# Redesigning a Nanobody Interface on a CBS Domain Protein

The target was a CBS domain-containing protein from Sulfolobaceae, and the sequence shown may be one domain of it. CBS domains are best known as modules that often bind adenine nucleotides. The binder was a nanobody, a single antibody domain that meets its target mainly through three loops, CDR1 to CDR3. Residues are numbered sequentially along each chain. Every structure and every effect on binding described here was computed by a structure prediction model; nothing was measured.

Target: MAITSRSLIKRSPVVVKVGTKAIDACKIMYQNNIGSVVIVNEKDYPVGIFTERDVLRAVACGKDLNDKVENLGTFGKLVTVKSNSSIGEIAEKMVKNNIRHIVVVDDEGKLIGVVSIKDIVNEKHVLDFLVRSELNWEGGTD

Starting design: EVQLVESGGGVVQPGGSLRLSCVASRIISNLNLAAWYRQTPGNQRDWLATIMFDDMTSYADSVKGRFTVSRDNAKNTVYLQMNSLRPEDTALYYCRDPVNDYWGQGTLVTVSS

The starting design sat on a surface built mostly from target loops. CDR2 did much of the work: its Met52 lay against Val105 and Gly109 of the target, Phe53 against Lys77, and Met56 against Thr80, Val81 and Lys82, while Asp54 formed a salt bridge with Lys93. In CDR3, Pro98 touched Tyr45, Val99 covered Val47, and Asp101 paired with Lys43. CDR1 contributed Asn32, next to Gly76, and Leu33, next to Tyr45 and Gly109. Each mutant below is compared with the incumbent, the best design up to that point.

1. The first mutant combined M52F in CDR2 with P98L and N100Y in CDR3. It ranked better than the starting design and became the incumbent. Phe52 kept Met52's contacts with Val105 and Gly109. Leu98 still touched Tyr45 and added a hydrogen bond from its own backbone to Asn41, while Tyr100 came only lightly near Phe75, where Asn100 had made no steady contact. Extra nonpolar and aromatic surface may have helped, but the three mutations were not separated, so none can be credited alone.

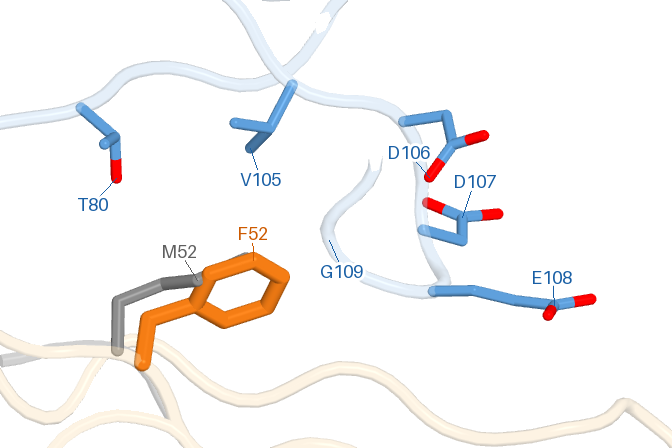
Close-up of M52F near target residues Val105, Asp107 and Gly109, with the old side chain in gray, the new one in orange and the target's residues in blue. Each close-up shows one of several predicted models, with close polar atoms joined by dashes; the text follows the consensus of the predictions, so the two can differ.

2. The next mutation, D54N, changed a CDR2 residue facing the target's Lys93. This mutant ranked worse, and the incumbent stayed. Asp54 had held a salt bridge with Lys93; Asn54 instead made a side-chain hydrogen bond to the backbone of Thr80. Asparagine is close to aspartate in size but carries no charge, so the likely reason is the lost attraction to the lysine, which the new hydrogen bond did not make up for.

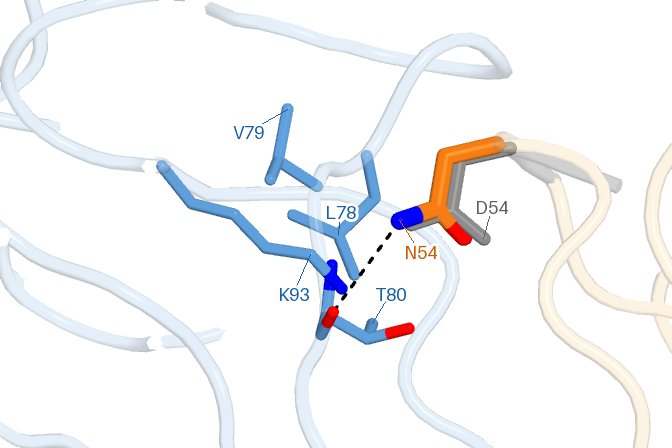
Close-up of D54N near target residues Thr80 and Lys93.

3. L33Y altered CDR1 where it faced the target's Pro46 and Gly109. The mutant was predicted to bind much more tightly than the incumbent and replaced it. Leu33 had been making only slight contact with Pro46. Tyr33 packed against Gly109 and its side chain hydrogen-bonded to that residue's backbone, although neighboring Asn32 lost its packing on Gly76. A larger side chain that offers both an aromatic ring and a polar hydroxyl plausibly suited this spot better.

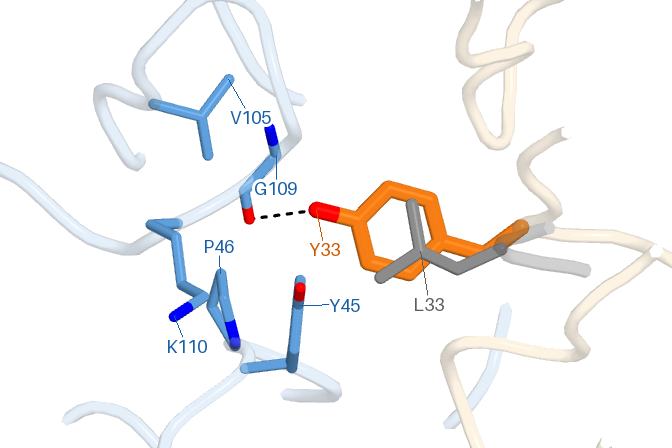
Close-up of L33Y near target residues Tyr45, Pro46 and Gly109.

4. F52Y returned to CDR2, adding a single hydroxyl to the ring beside Val105 and Gly109. The mutant scored below the incumbent and was set aside. Tyr52 kept both packing contacts and even gained side-chain hydrogen bonds to the backbones of Asp106 and Asp107, so the contacts alone would have suggested a gain. One possible inference is that placing a polar group in this largely nonpolar contact cost more than the new bonds returned.

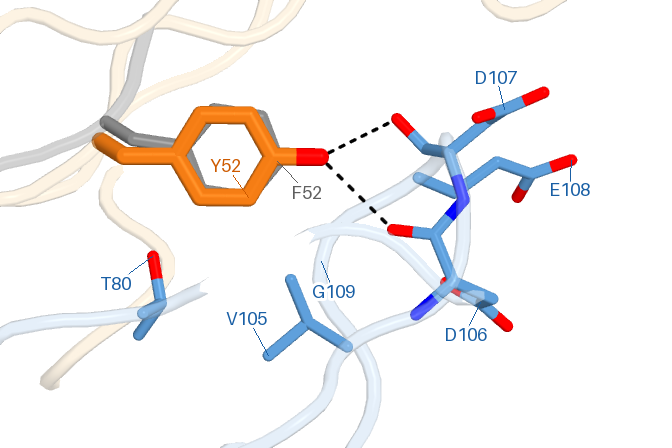
Close-up of F52Y near target residues Val105, Asp106, Asp107 and Gly109.

5. Three mutations came together here: F53N and S58R in CDR2, and V99Q in CDR3. The result was predicted to bind far more weakly, so the incumbent was kept. Phe53 had covered Gly76, Lys77 and Leu78; Ser58 had touched Asp107 and bonded to its backbone; Val99 had packed on Val47 and Phe75. The mutant could not be placed on the target reliably, so no new contacts can be read. Two nonpolar side chains gave way to polar ones, a plausible cause, but the shares of the three cannot be told apart.

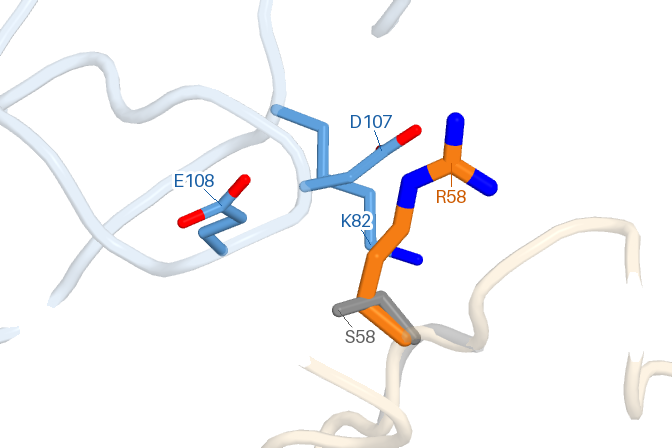
Close-up of S58R, laid onto the incumbent's pose, near target residues Lys82, Asp107 and Glu108.

6. N32Q lengthened a CDR1 side chain next to the target's Gly76. The mutant came out level with the incumbent, which was retained. Asn32 had formed a side-chain hydrogen bond to the backbone of Gly76, and Gln32 made no steady contact at all. Since losing that bond changed so little, it was probably contributing little to the predicted binding.

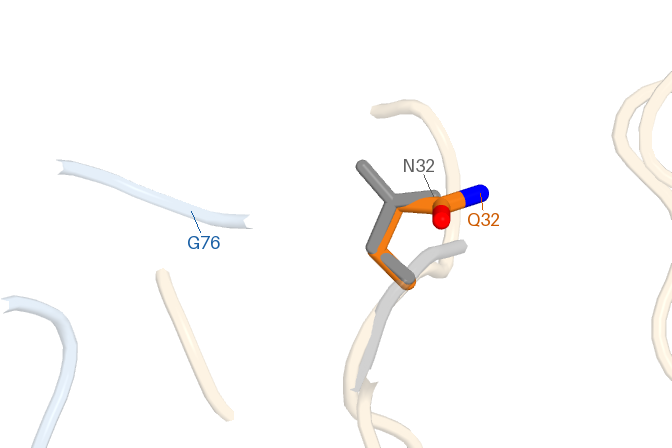
Close-up of N32Q near target residue Gly76.

7. D101S removed a negative charge from CDR3 opposite the target's Lys43. It ranked worse than the incumbent and was not carried forward. Asp101 had packed on Lys43 and formed a salt bridge with it, whereas Ser101 only grazed Asn41, Glu42 and Lys43. The binder's Arg96 also lost its packing on Tyr45. Loss of the charge pairing is the simplest explanation.

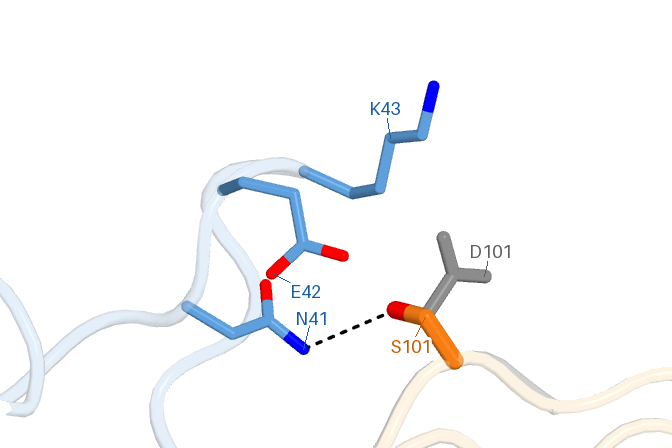
Close-up of D101S near target residues Asn41, Glu42 and Lys43.

8. N32Y placed an aromatic ring at the CDR1 position beside Gly76. This mutant scored above the incumbent and took its place. The hydrogen bond from Asn32 to the Gly76 backbone disappeared, but Tyr32 packed across both Gly76 and Lys77. The broader contact surface of the ring probably outweighed the lost bond.

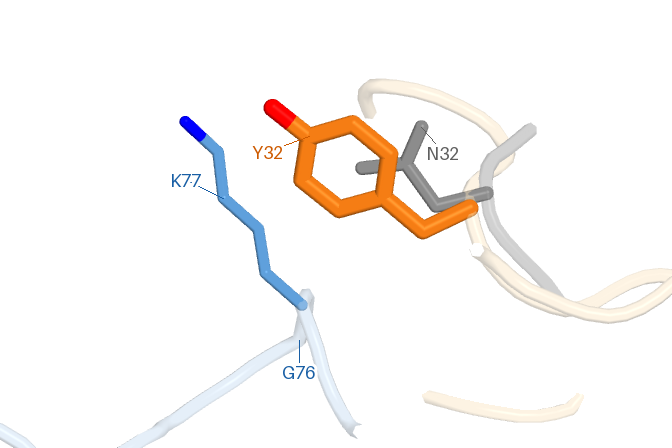
Close-up of N32Y near target residues Gly76 and Lys77.

9. The next mutant carried Y32S and Y33I in CDR1 together with S58Y in CDR2. It ranked far worse, leaving the incumbent in place. Tyr32 had packed on Gly76 and Lys77, Tyr33 had packed on Tyr45 and Gly109 while bonding to the Gly109 backbone, and Ser58 had sat against Asp107. No dependable placement was predicted for the mutant. Losing two aromatic rings at once may account for this, though the bulkier residue at 58 could also have contributed.

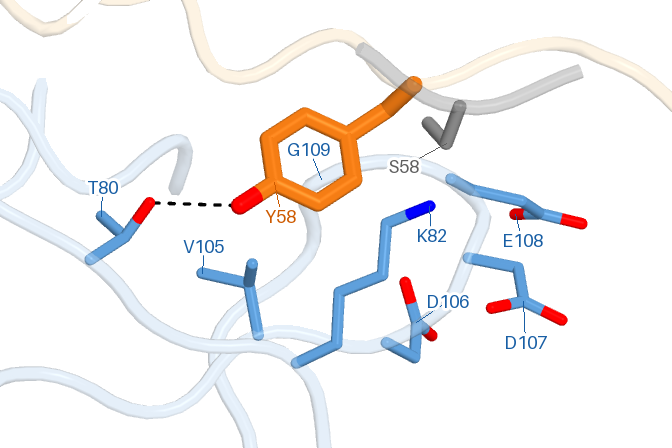
Close-up of S58Y near target residues Lys82, Asp107 and Glu108.

10. R96Q changed a CDR3 residue lying against the target's Tyr45. The mutant was predicted to bind far more weakly, and the incumbent remained. Arg96 had packed on Tyr45 and hydrogen-bonded to it, despite sitting near the like-charged Lys43. Gln96 relieved that repulsion but made only passing contact with Tyr45. The shorter side chain apparently gave up more at the tyrosine than it gained by moving a positive charge away from the lysine.

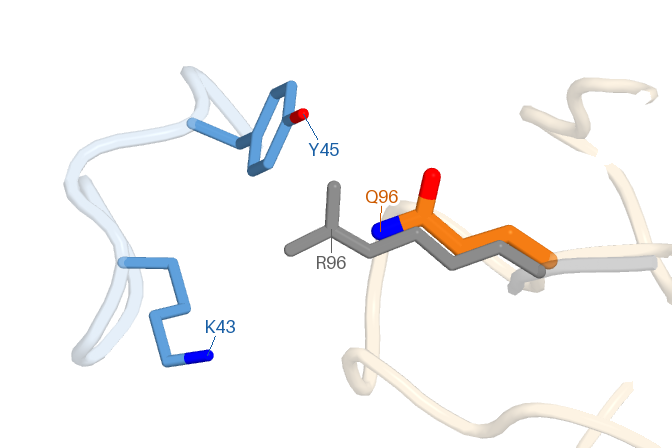
Close-up of R96Q near target residues Lys43 and Tyr45.

11. Y100F took one hydroxyl from the CDR3 ring that packed on the target's Phe75. The mutant ranked worse, so Tyr100 was kept. Phe100 packed on Phe75 just as Tyr100 had, and the listed contacts do not explain the drop. They show only that the hydroxyl mattered to the prediction, not how.

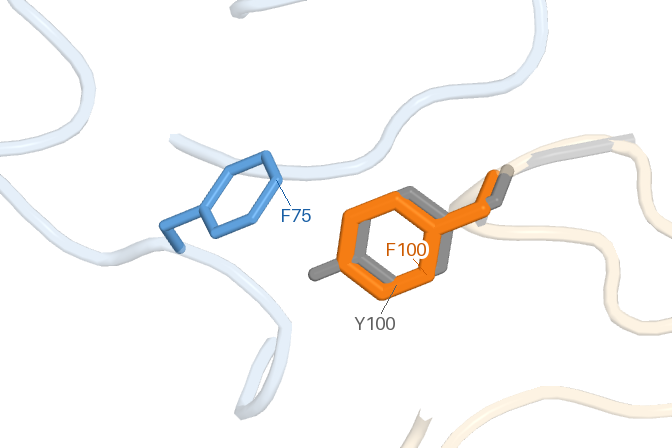
Close-up of Y100F near target residue Phe75.

12. Y33L in CDR1 was combined with L98I and Y100N in CDR3. The mutant scored far below the incumbent, which stayed. Leu33 lost the packing on Tyr45 and Gly109 and the bond to the Gly109 backbone, and Asn100 lost steady contact with Phe75. Ile98, by contrast, kept both the backbone hydrogen bond to Asn41 and the packing on Tyr45. The loss of two aromatic side chains is the likelier source of the harm, but the combination does not prove it.

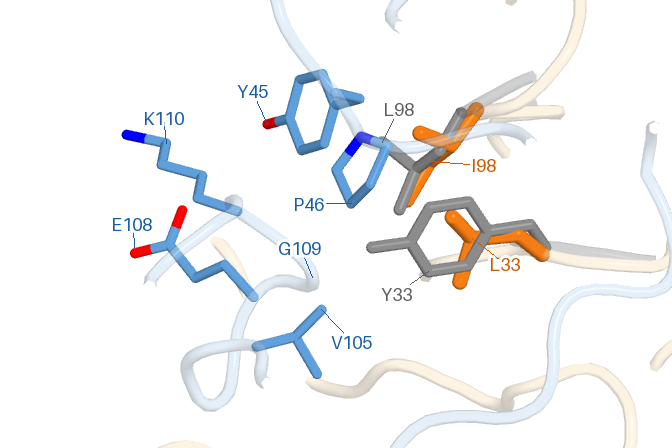
Close-up of L98I and Y33L near target residues Tyr45, Pro46 and Gly109.

13. S58G stripped the side chain from a CDR2 residue beside Asp107. The mutant and the incumbent were predicted to bind about equally well, and the incumbent was kept. Ser58 had packed on Asp107 and hydrogen-bonded to its backbone; Gly58 merely brushed Lys82 and Asp107, and Arg96 lost its packing on Tyr45. The serine's small polar contact seems to have carried little weight.

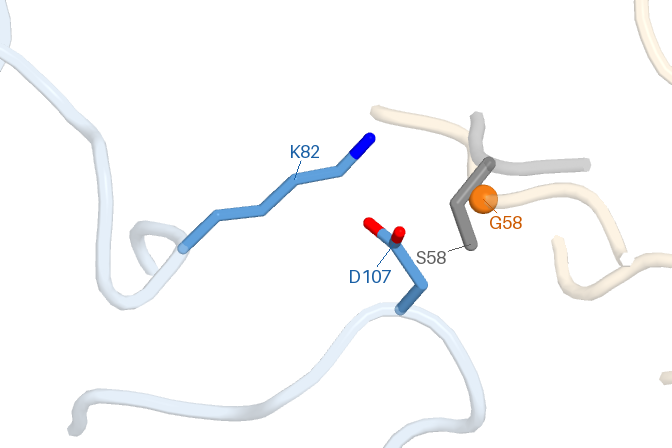
Close-up of S58G near target residues Lys82 and Asp107.

14. M56T shortened the CDR2 side chain that covered Thr80, Val81 and Lys82. It ranked far worse than the incumbent and was dropped. The mutant had no reliable placement, so its contacts cannot be compared. Threonine is smaller and more polar than methionine, and probably could not supply the same nonpolar cover.

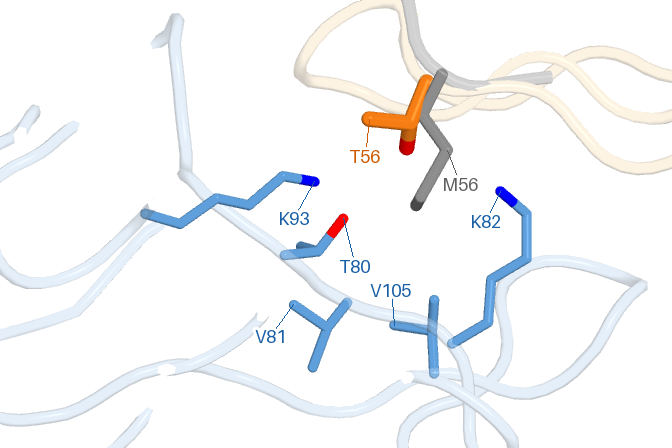
Close-up of M56T near target residues Thr80, Val81 and Lys82.

15. F53M exchanged an aromatic CDR2 residue for a flexible nonpolar one over Lys77 and Leu78. The predicted binding was far weaker, and the incumbent stood. Met53 actually touched more residues, adding Val47 and Gly76, and Asp54 gained contacts with Val79 and Thr80. However, Val99 and Tyr100 both lost their packing on Phe75. The aromatic ring may have been needed to keep this neighborhood together.

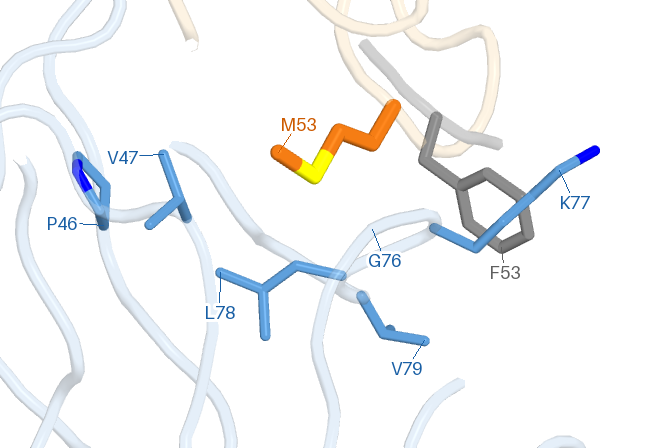
Close-up of F53M near target residues Val47, Gly76, Lys77 and Leu78.

The overall best design was therefore the mutant from the eighth trial, which carried N32Y, L33Y, M52F, P98L and N100Y relative to the start. It was predicted to bind far more tightly than the starting design, with a confidently modelled interface.

Final design: EVQLVESGGGVVQPGGSLRLSCVASRIISNLYYAAWYRQTPGNQRDWLATIFFDDMTSYADSVKGRFTVSRDNAKNTVYLQMNSLRPEDTALYYCRDLVYDYWGQGTLVTVSS

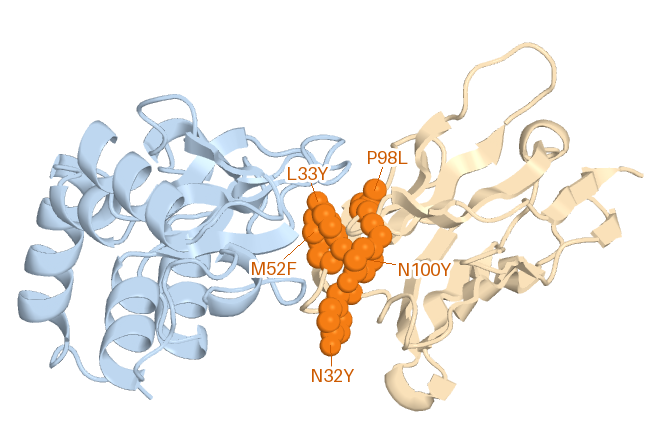
The whole final complex, with the target in pale blue, the binder in pale orange and the side chains that differ from the start as orange spheres.

What this target wants from a binder, as far as the predictions show, is aromatic and nonpolar cover over its loops, pinned by a few well-placed charges. In CDR1, they favor tyrosine at 33, against Tyr45 and Gly109, and tyrosine at 32, over Gly76 and Lys77; asparagine and glutamine at 32 were equivalent to each other. In CDR2, they favor phenylalanine at 53, where even methionine cost a great deal, and methionine at 56 rather than threonine. Position 52 did better with phenylalanine than with tyrosine, though the original change from methionine was never tested alone.

Charge matters where the target offers lysines: aspartate at 54 for Lys93, and at 101 for Lys43. Arginine at 96 is favored for its hold on Tyr45, despite the nearby Lys43. Tyrosine at 100 is preferred to phenylalanine, for reasons the contacts leave open. Position 58 tolerates serine or glycine; arginine and tyrosine there appeared only in combinations that fared badly, so their own effects are unknown. The same doubt covers glutamine at 99 and the choice among proline, leucine and isoleucine at 98. The predictions advise against trimming the large side chains at 33, 53 and 56, neutralizing the aspartates, or judging a mutation by its count of hydrogen bonds, since F52Y gained bonds and still ranked worse.